# Substitutions in a minibinder against a carrier domain-containing protein

The target is a carrier domain-containing protein from Lactobacillaceae.

Target sequence: MMNHTLDFLKNKLLDLGIEEEEIQENSTLAELMLDSTEKVDITLAIKEEFGVTVSLDDDNLTLLKLAKIIDGGQKNE

Starting binder: QKKKRKELRKAYRPETRRKLFLRLYDIVEEKINNFKSGGDDDDDDDDDDDDDDIIKLLKKLRNLFRKIYDKMEEYLDSDEFSDFLTFLARILIN

Predicted complex (target, then binder):
């Protein structure tokens, strides 16, 4: 089933002008060609939505792995 | 196709940077207001010697944002502005 966190990341990437065909669970941050301000914008969006601060400096992260990091840091309420 | 996608992304990046600038400015205002425990203080020129060093830094950043705001549109596509936003974001997010 589609994870809410993955769906959030996909929608955010679409807002940055990344085409839907490029956005897959195994897409790396490097493959999405994110610049530093785009990474910061995503970091802020994650903090606002999930209450966690994550680093996007590792360009080898996949969207799936990023989603797992976010889910692991999220508070249970 | 990759070259065309890169050119399309260039059209989106100025808007992303504008939104980020404004969001970071809002974060600075939020931190100043939260430090004062919800005081209803709209006086932007207040420089109190009893202020914590962090508050003094935040007030200086607020003034810097205000000075840059008038010229922001000219610099949205510059590497210098991108570096500035990235630097400030790392300070403000953590």
């Amino acid at each position: 089933m589609m994870n809410h966190t993955l769906d959030f990341l996909k929608n955010k990437l679409l807002d940055l002008g990344i085409e839907e065909e490029e956005i897959q669970e195994n897409s790396t941050l490097a493959e999405l060609m994110l610049d530093s301000t785009e990474k910061v914008d995503i970091t802020l969006a994650i903090k606002e939505e999930f209450g966690v601060t994550v680093s996007l400096d590792d360009d080898n992260l996949t969207l799936l792995k990023l989603a797992k990091i976010i889910d692991g840091g999220q508070k249970n309420e | 196709q990759k070259k065309k996608r890169k050119e399309l992304r260039k059209a989106y990046r100025p808007e992303t940077r504008r939104k980020l600038f404004l969001r970071l400015y809002d974060i600075v205002e939020e931190k100043i207001n939260n430090f004062k425990s919800g005081g209803d203080d709209d006086d932007d020129d207040d420089d109190d010697d009893d202020d914590d060093d962090i508050i003094k830094l935040l007030k200086k950043l607020r003034n810097l944002f205000r000075k840059i705001y008038d010229k922001m549109e000219e610099y949205l596509d510059s590497d210098e502005f991108s570096d500035f936003l990235t630097f400030l974001a790392r300070i403000l997010i953590n």

Every structure and outcome here is computed, and none comes from a measurement.

## Design 1: R5D, R17Q, R90K, I93V

Combining R5D, R17Q, R90K and I93V gives a large predicted loss against the starting binder, which remains the incumbent. In that binder, Arg5, Arg17 and Arg90 form salt bridges with target Glu22, Asp35 and Asp57, respectively, while Ile93 rests on target Thr43 and Leu44. The variant cannot be placed reliably, perhaps because it offers less positive charge to an acidic surface.

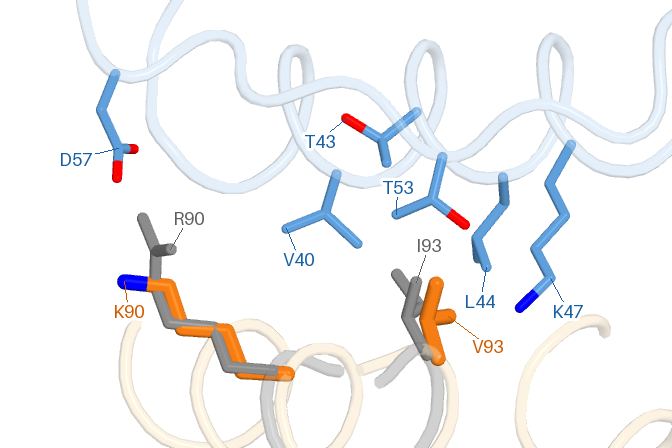
I93V and R90K near target Leu44, Lys47 and Asp57, with old side chains gray, new ones orange and target residues blue. The close-ups each come from a single predicted structure, whose polar contacts are dashed; only those that persist from model to model count as bonds in the text.

## Design 2: R5H, R9K, L20Y, I93V

With R5H, R9K, L20Y and I93V, the modelled interface deteriorates sharply. The incumbent's Arg9 pairs with target Glu38 and hydrogen-bonds to the target backbone at Leu32 and Met33. Lysine keeps the charge but lacks the branched guanidinium group suited to such a network. With no dependable model of the new complex, this is only one possible cause.

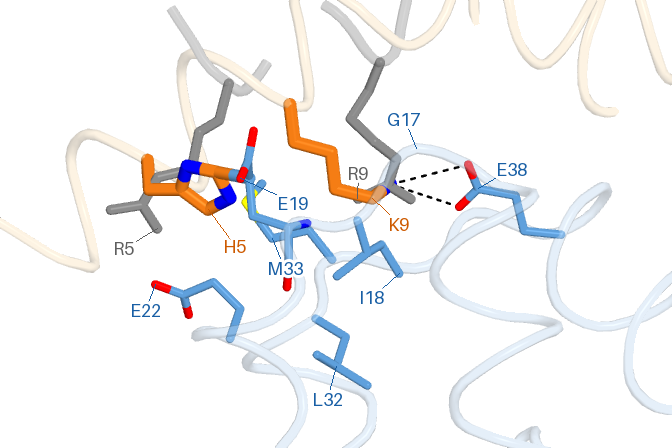
R9K and R5H near target Glu22, Leu32, Met33 and Glu38.

## Design 3: Y12G, R17E, S82R, L85K

The set Y12G, R17E, S82R and L85K is computed to be highly unfavorable. Its contacts are uncertain, but binder Glu17 could repel target Asp35, the former arginine's partner. The binder also gives up Tyr12, which covers target Leu16 and Gly17, and Leu85, which lies against target Thr37.

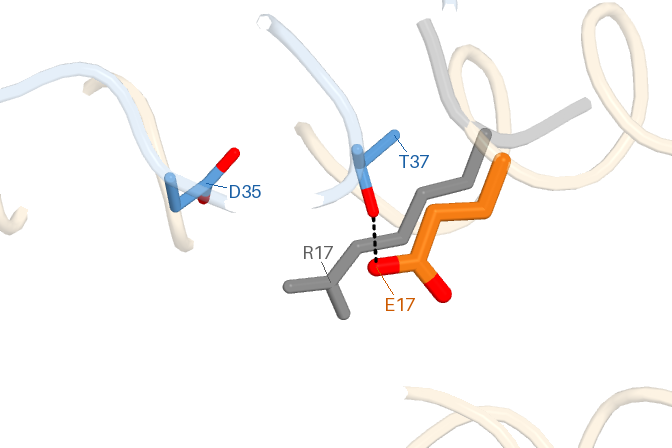
R17E beside target Asp35 and Thr37.

## Design 4: Y12F, L20Y, S82N, R90M

Y12F, L20Y, S82N and R90M produce a large predicted loss and leave the binding mode unresolved. In the incumbent's first helix, Leu20 fits against target Thr37 and Val40, where a tyrosine ring may be too bulky. Methionine at binder position 90 also cannot keep the salt bridge to target Asp57.

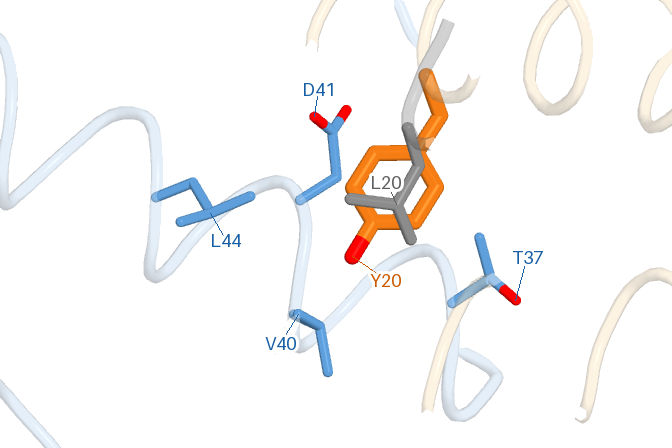
L20Y facing target Thr37, Val40, Asp41 and Leu44.

## Design 5: R5K, Y12N, L20Y

After R5K, Y12N and L20Y, the modelled interface deteriorates severely, and no reliable arrangement emerges. Binder Lys5 could in principle still pair with target Glu22. Suspicion therefore falls more on the recurring L20Y and on the small, polar Asn12, an unlikely replacement for a ring against target Leu16.

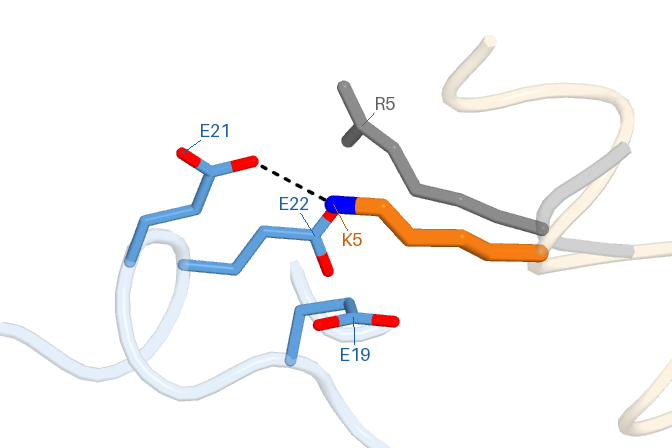
R5K near target Glu19, Glu21 and Glu22.

## Design 6: S82N, A89L, I93N

S82N, A89L and I93N are computed to be strongly unfavorable. Ala89, in the incumbent's third helix, sits against target Val40 and may have little room to grow. Asparagine at binder position 93 would offer target Leu44 less nonpolar surface than isoleucine does. Both explanations are tentative, since the variant's placement is uncertain.

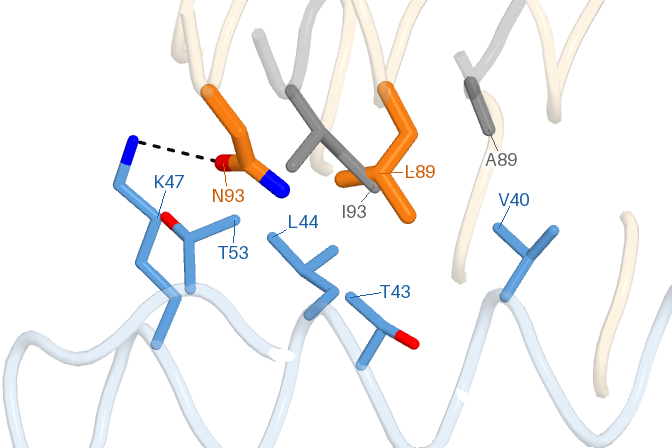
I93N and A89L near target Val40, Thr43 and Leu44.

## Design 7: Y12W, L20Y, S82H, I93Y

Introducing Y12W, L20Y, S82H and I93Y brings a large predicted loss. Every substitution adds bulk, including at the positions facing target Leu16, Val40 and Leu44. Crowding is plausible, although there is no trustworthy complex in which to check it.

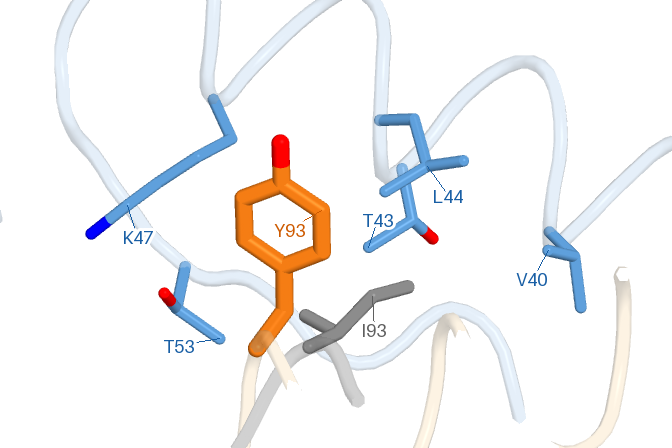
I93Y beside target Thr43, Leu44 and Lys47.

## Design 8: Y12N, L24P

Under Y12N and L24P, the modelled interface deteriorates greatly and loses its definition. The incumbent's Leu24 only grazes target Leu44, but proline lacks a backbone amide hydrogen and may distort the first helix, which supplies most of the interface. Losing the binder's Tyr12 ring could also contribute.

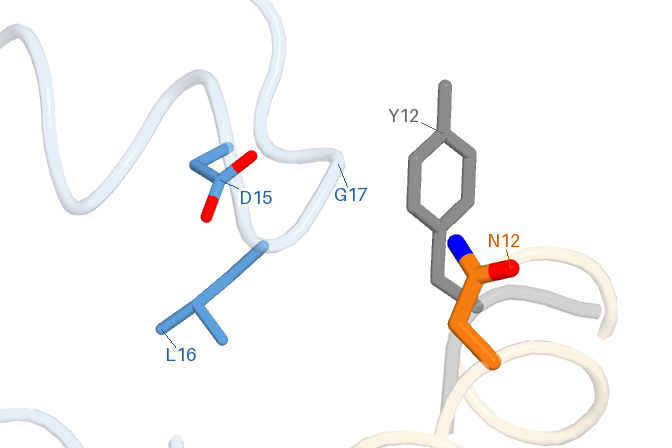
Y12N beside target Asp15, Leu16 and Gly17.

## Design 9: R5Q, Y12N, R13H, R17D

R5Q, Y12N, R13H and R17D give a predicted loss, so the starting binder is still the incumbent. Its Arg13 bridges target Asp35 and Glu38 and hydrogen-bonds to the backbone of target Met33. The new contacts are unresolved, but removing three arginines and adding an aspartate probably suits this acidic region poorly.

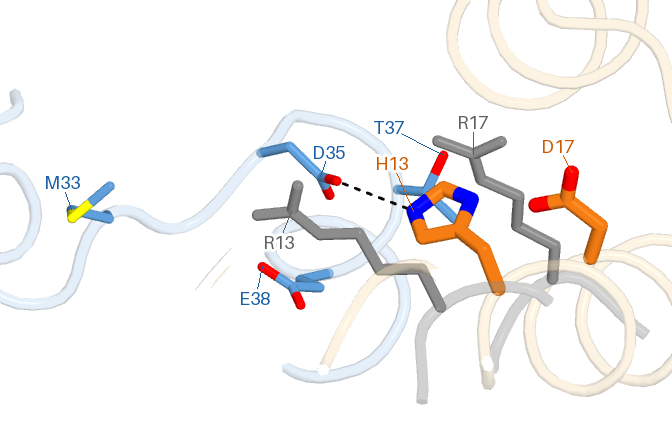
R13H and R17D near target Met33, Asp35 and Glu38.

## Design 10: K19R, L24F, D50A, S82I

K19R, L24F, D50A and S82I give a predicted gain, and this design becomes the incumbent. Whereas binder Lys19 has no stable partner, Arg19 forms a salt bridge with target Asp41, despite the like charge of target Lys12 nearby. Binder Phe24 and Ile82 replace glancing contacts with packing against target Val40 and Thr37, respectively. Position 50 has no persistent contact before or after.

Elsewhere, binder Arg5 now meets target Glu19 and binder Leu20 meets target Asp41, while the Arg90 bridge to target Asp57 disappears. Fuller coverage of the target helix probably outweighs that loss, though no single substitution can be credited.

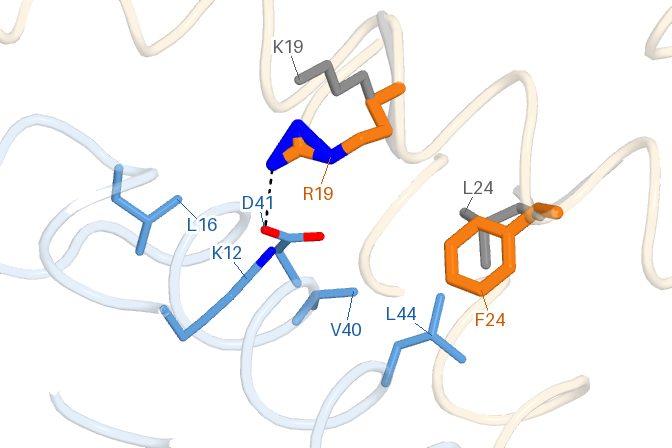
K19R and L24F near target Lys12, Val40, Asp41 and Leu44.

## Design 11: R19K, I82F, I93R

Against the new incumbent, R19K, I82F and I93R are computed to be very unfavorable, with no credible docking. The return to lysine probably forfeits the bridge to target Asp41, and phenylalanine may crowd target Thr37. Binder Arg93 would also bring positive charge close to target Lys47.

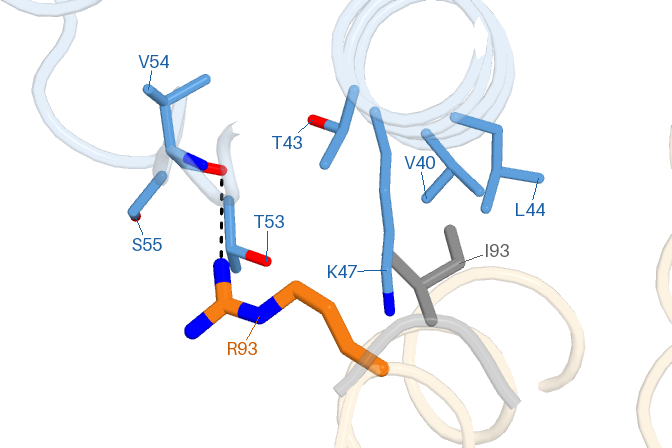
I93R near target Thr43, Leu44 and Lys47.

## Design 12: R19N, L85Q, I93A

R19N, L85Q and I93A lead to a large predicted loss. The binder surrenders the charge facing target Asp41, a leucine against target Thr37 and most of the side chain covering target Thr43 and Leu44. Any of these could matter, as the variant has no well-defined position on the target.

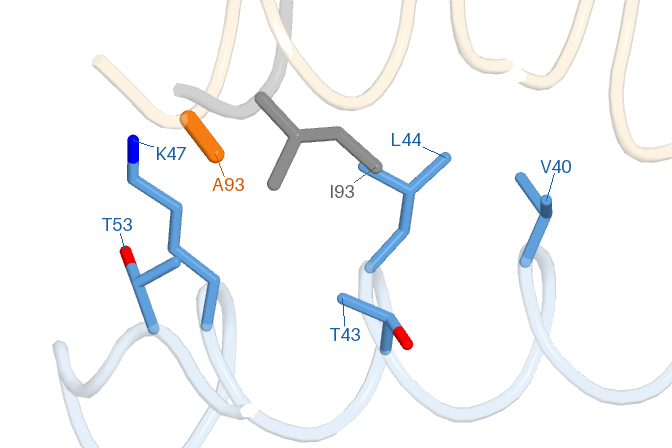
I93A near target Thr43, Leu44 and Lys47.

## Design 13: R13H, R19M

With R13H and R19M, the modelled interface deteriorates sharply. Binder His13 hydrogen-bonds to target Asp35 and Glu38 and touches Thr37, but lacks arginine's salt bridges and its bond to the target's Met33 backbone. Binder Met19 loses the link to target Asp41.

Binder Tyr12 and Thr16 also part from target Leu16. New contacts, including one from binder Lys6 to the target's Met33 backbone, do not compensate. The result suggests that these target carboxylates favor charged partners.

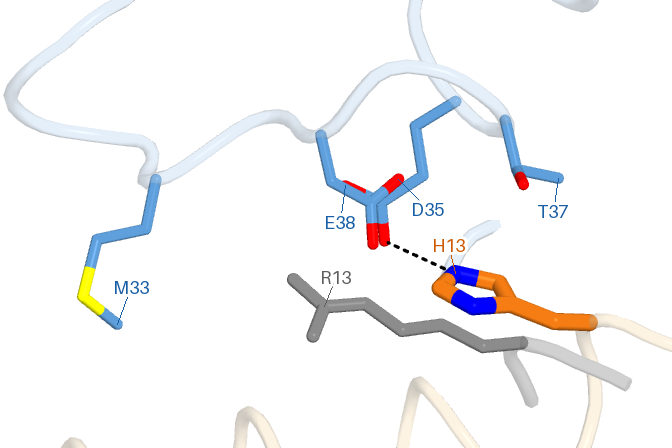
R13H among target Met33, Asp35, Thr37 and Glu38.

## Design 14: Y12W, F24M

The pair Y12W and F24M is computed to be unfavorable. Although larger than tyrosine, binder Trp12 merely brushes target Leu16, and binder Met24 does not maintain phenylalanine's contact with target Val40. Shape seems to matter here beyond hydrophobicity alone.

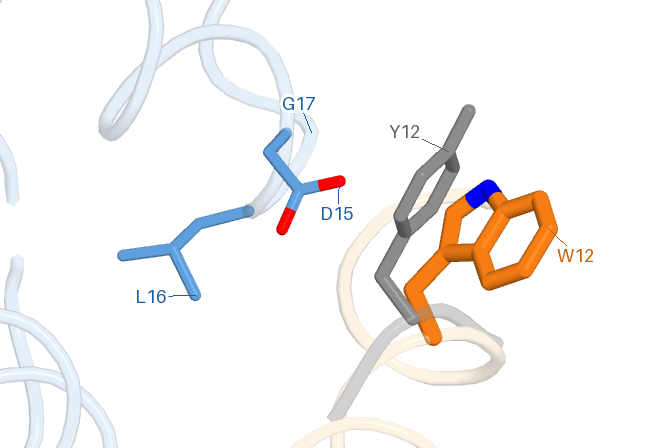
Y12W beside target Asp15, Leu16 and Gly17.

## Design 15: P14A, T86V

P14A and T86V yield a large predicted gain, and both pass into the incumbent. The contacts do not explain it: binder position 14 has no lasting partner in either form, and Val86, like Thr86, only skims target Ser36 and Val40. Replacing proline may steady the binder helix carrying Arg13 and Arg17, but that substitution is not tested alone.

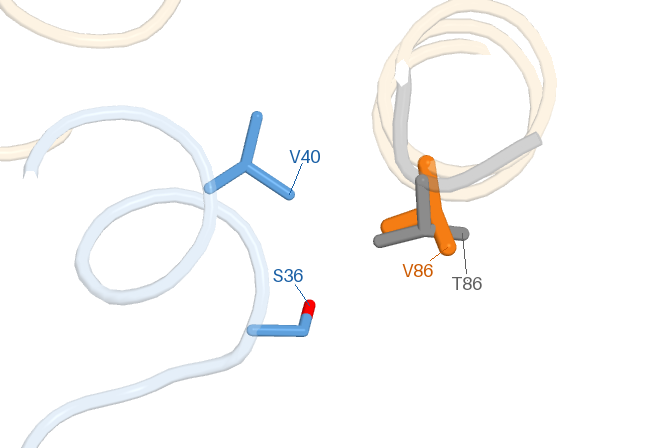
T86V near target Ser36 and Val40.

## Design 16: T16H, R17H, L20R, F24D

T16H, R17H, L20R and F24D cause a large predicted loss, with no convincing complex. The incumbent's Leu20 and Phe24 both cover target Val40, a nonpolar side chain likely to suit charged neighbors poorly. The histidines may also disturb binder Thr16's fit against target Leu16 and Asp41, and binder Arg17's bonds to target Asp35 and Thr37.

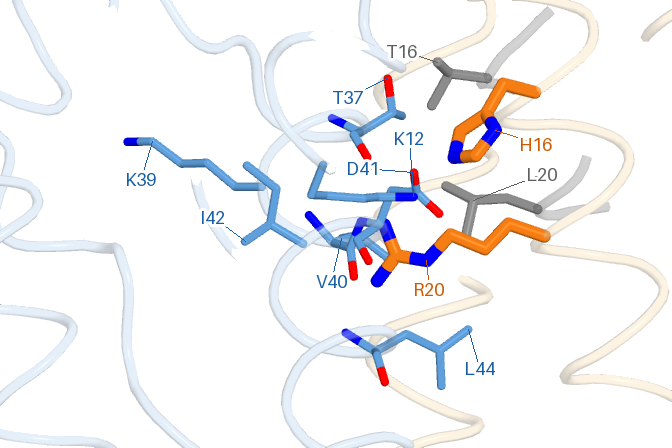
L20R and T16H, overlaid on the incumbent's pose, near target Thr37, Val40 and Asp41.

## Design 17: D26E, F65M, Y69E

With D26E, F65M and Y69E, the modelled interface improves, making this the incumbent. None of these positions consistently touches the target before or after, although binder Ile93 regains packing against target Thr43. The benefit may be indirect, perhaps through how the binder's helices settle together.

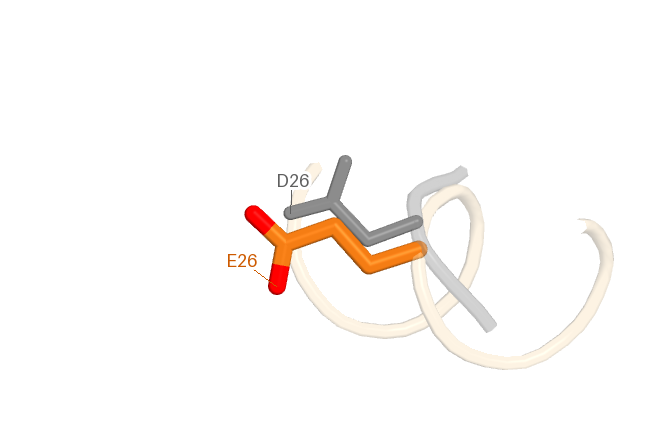
D26E on the binder, with no target residue near enough to draw.

## Design 18: R5N, L20Y, R23Y, A89L

R5N, L20Y, R23Y and A89L are computed to be highly unfavorable. The incumbent's Arg23 lies along target Leu44 and forms a salt bridge with target Glu48, which tyrosine cannot reproduce. L20Y and A89L again add bulk opposite target Val40, though the model is too uncertain to demonstrate a clash.

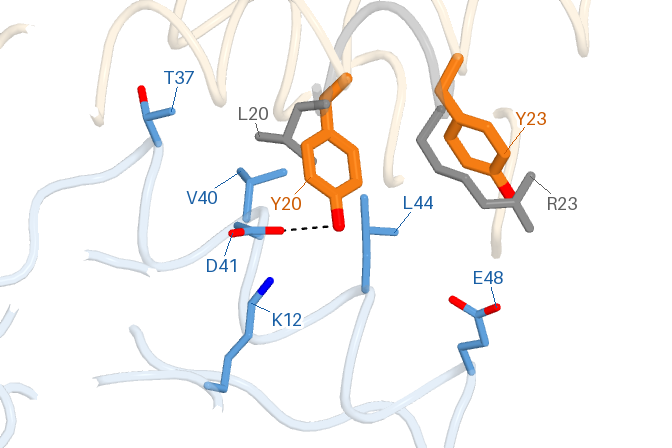
L20Y and R23Y near target Val40, Leu44 and Glu48.

## The resulting binder

Design 17 is the best overall, with a large predicted gain over the start. It carries P14A, K19R, L24F, D26E, D50A, F65M, Y69E, S82I and T86V.

Final sequence: QKKKRKELRKAYRAETRRRLFLRFYEIVEEKINNFKSGGDDDDDDDDDDADDDIIKLLKKLRNLMRKIEDKMEEYLDSDEFIDFLVFLARILIN

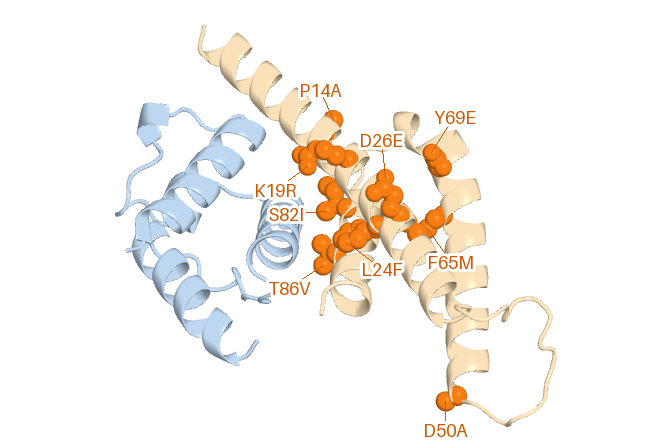
The final complex, with the target pale blue, the binder pale orange and side chains that differ from the start as orange spheres.

## What this target wants from a binder

The predictions favor a first helix that presents arginines to the target's acidic residues: binder Arg9 to Glu38, Arg13 to Asp35 and Glu38, Arg17 to Asp35, Arg19 to Asp41, and Arg23 to Glu48.

They also favor closely fitted packing. Binder Tyr12 and Thr16 cover target Leu16. The binder's nonpolar Leu20, Phe24, Ile82, Leu85 and small Ala89 surround target Thr37 and Val40, while its Ile27 and Ile93 meet target Leu44. Away from direct contact, the preferred designs have alanine rather than proline at binder position 14.

Because substitutions always come in groups, individual preferences remain inferences. On this evidence, the predictions disfavor neutralizing or reversing those arginines, replacing binder Tyr12 or Ile93, enlarging binder Leu20 or Ala89, and placing charge against target Val40.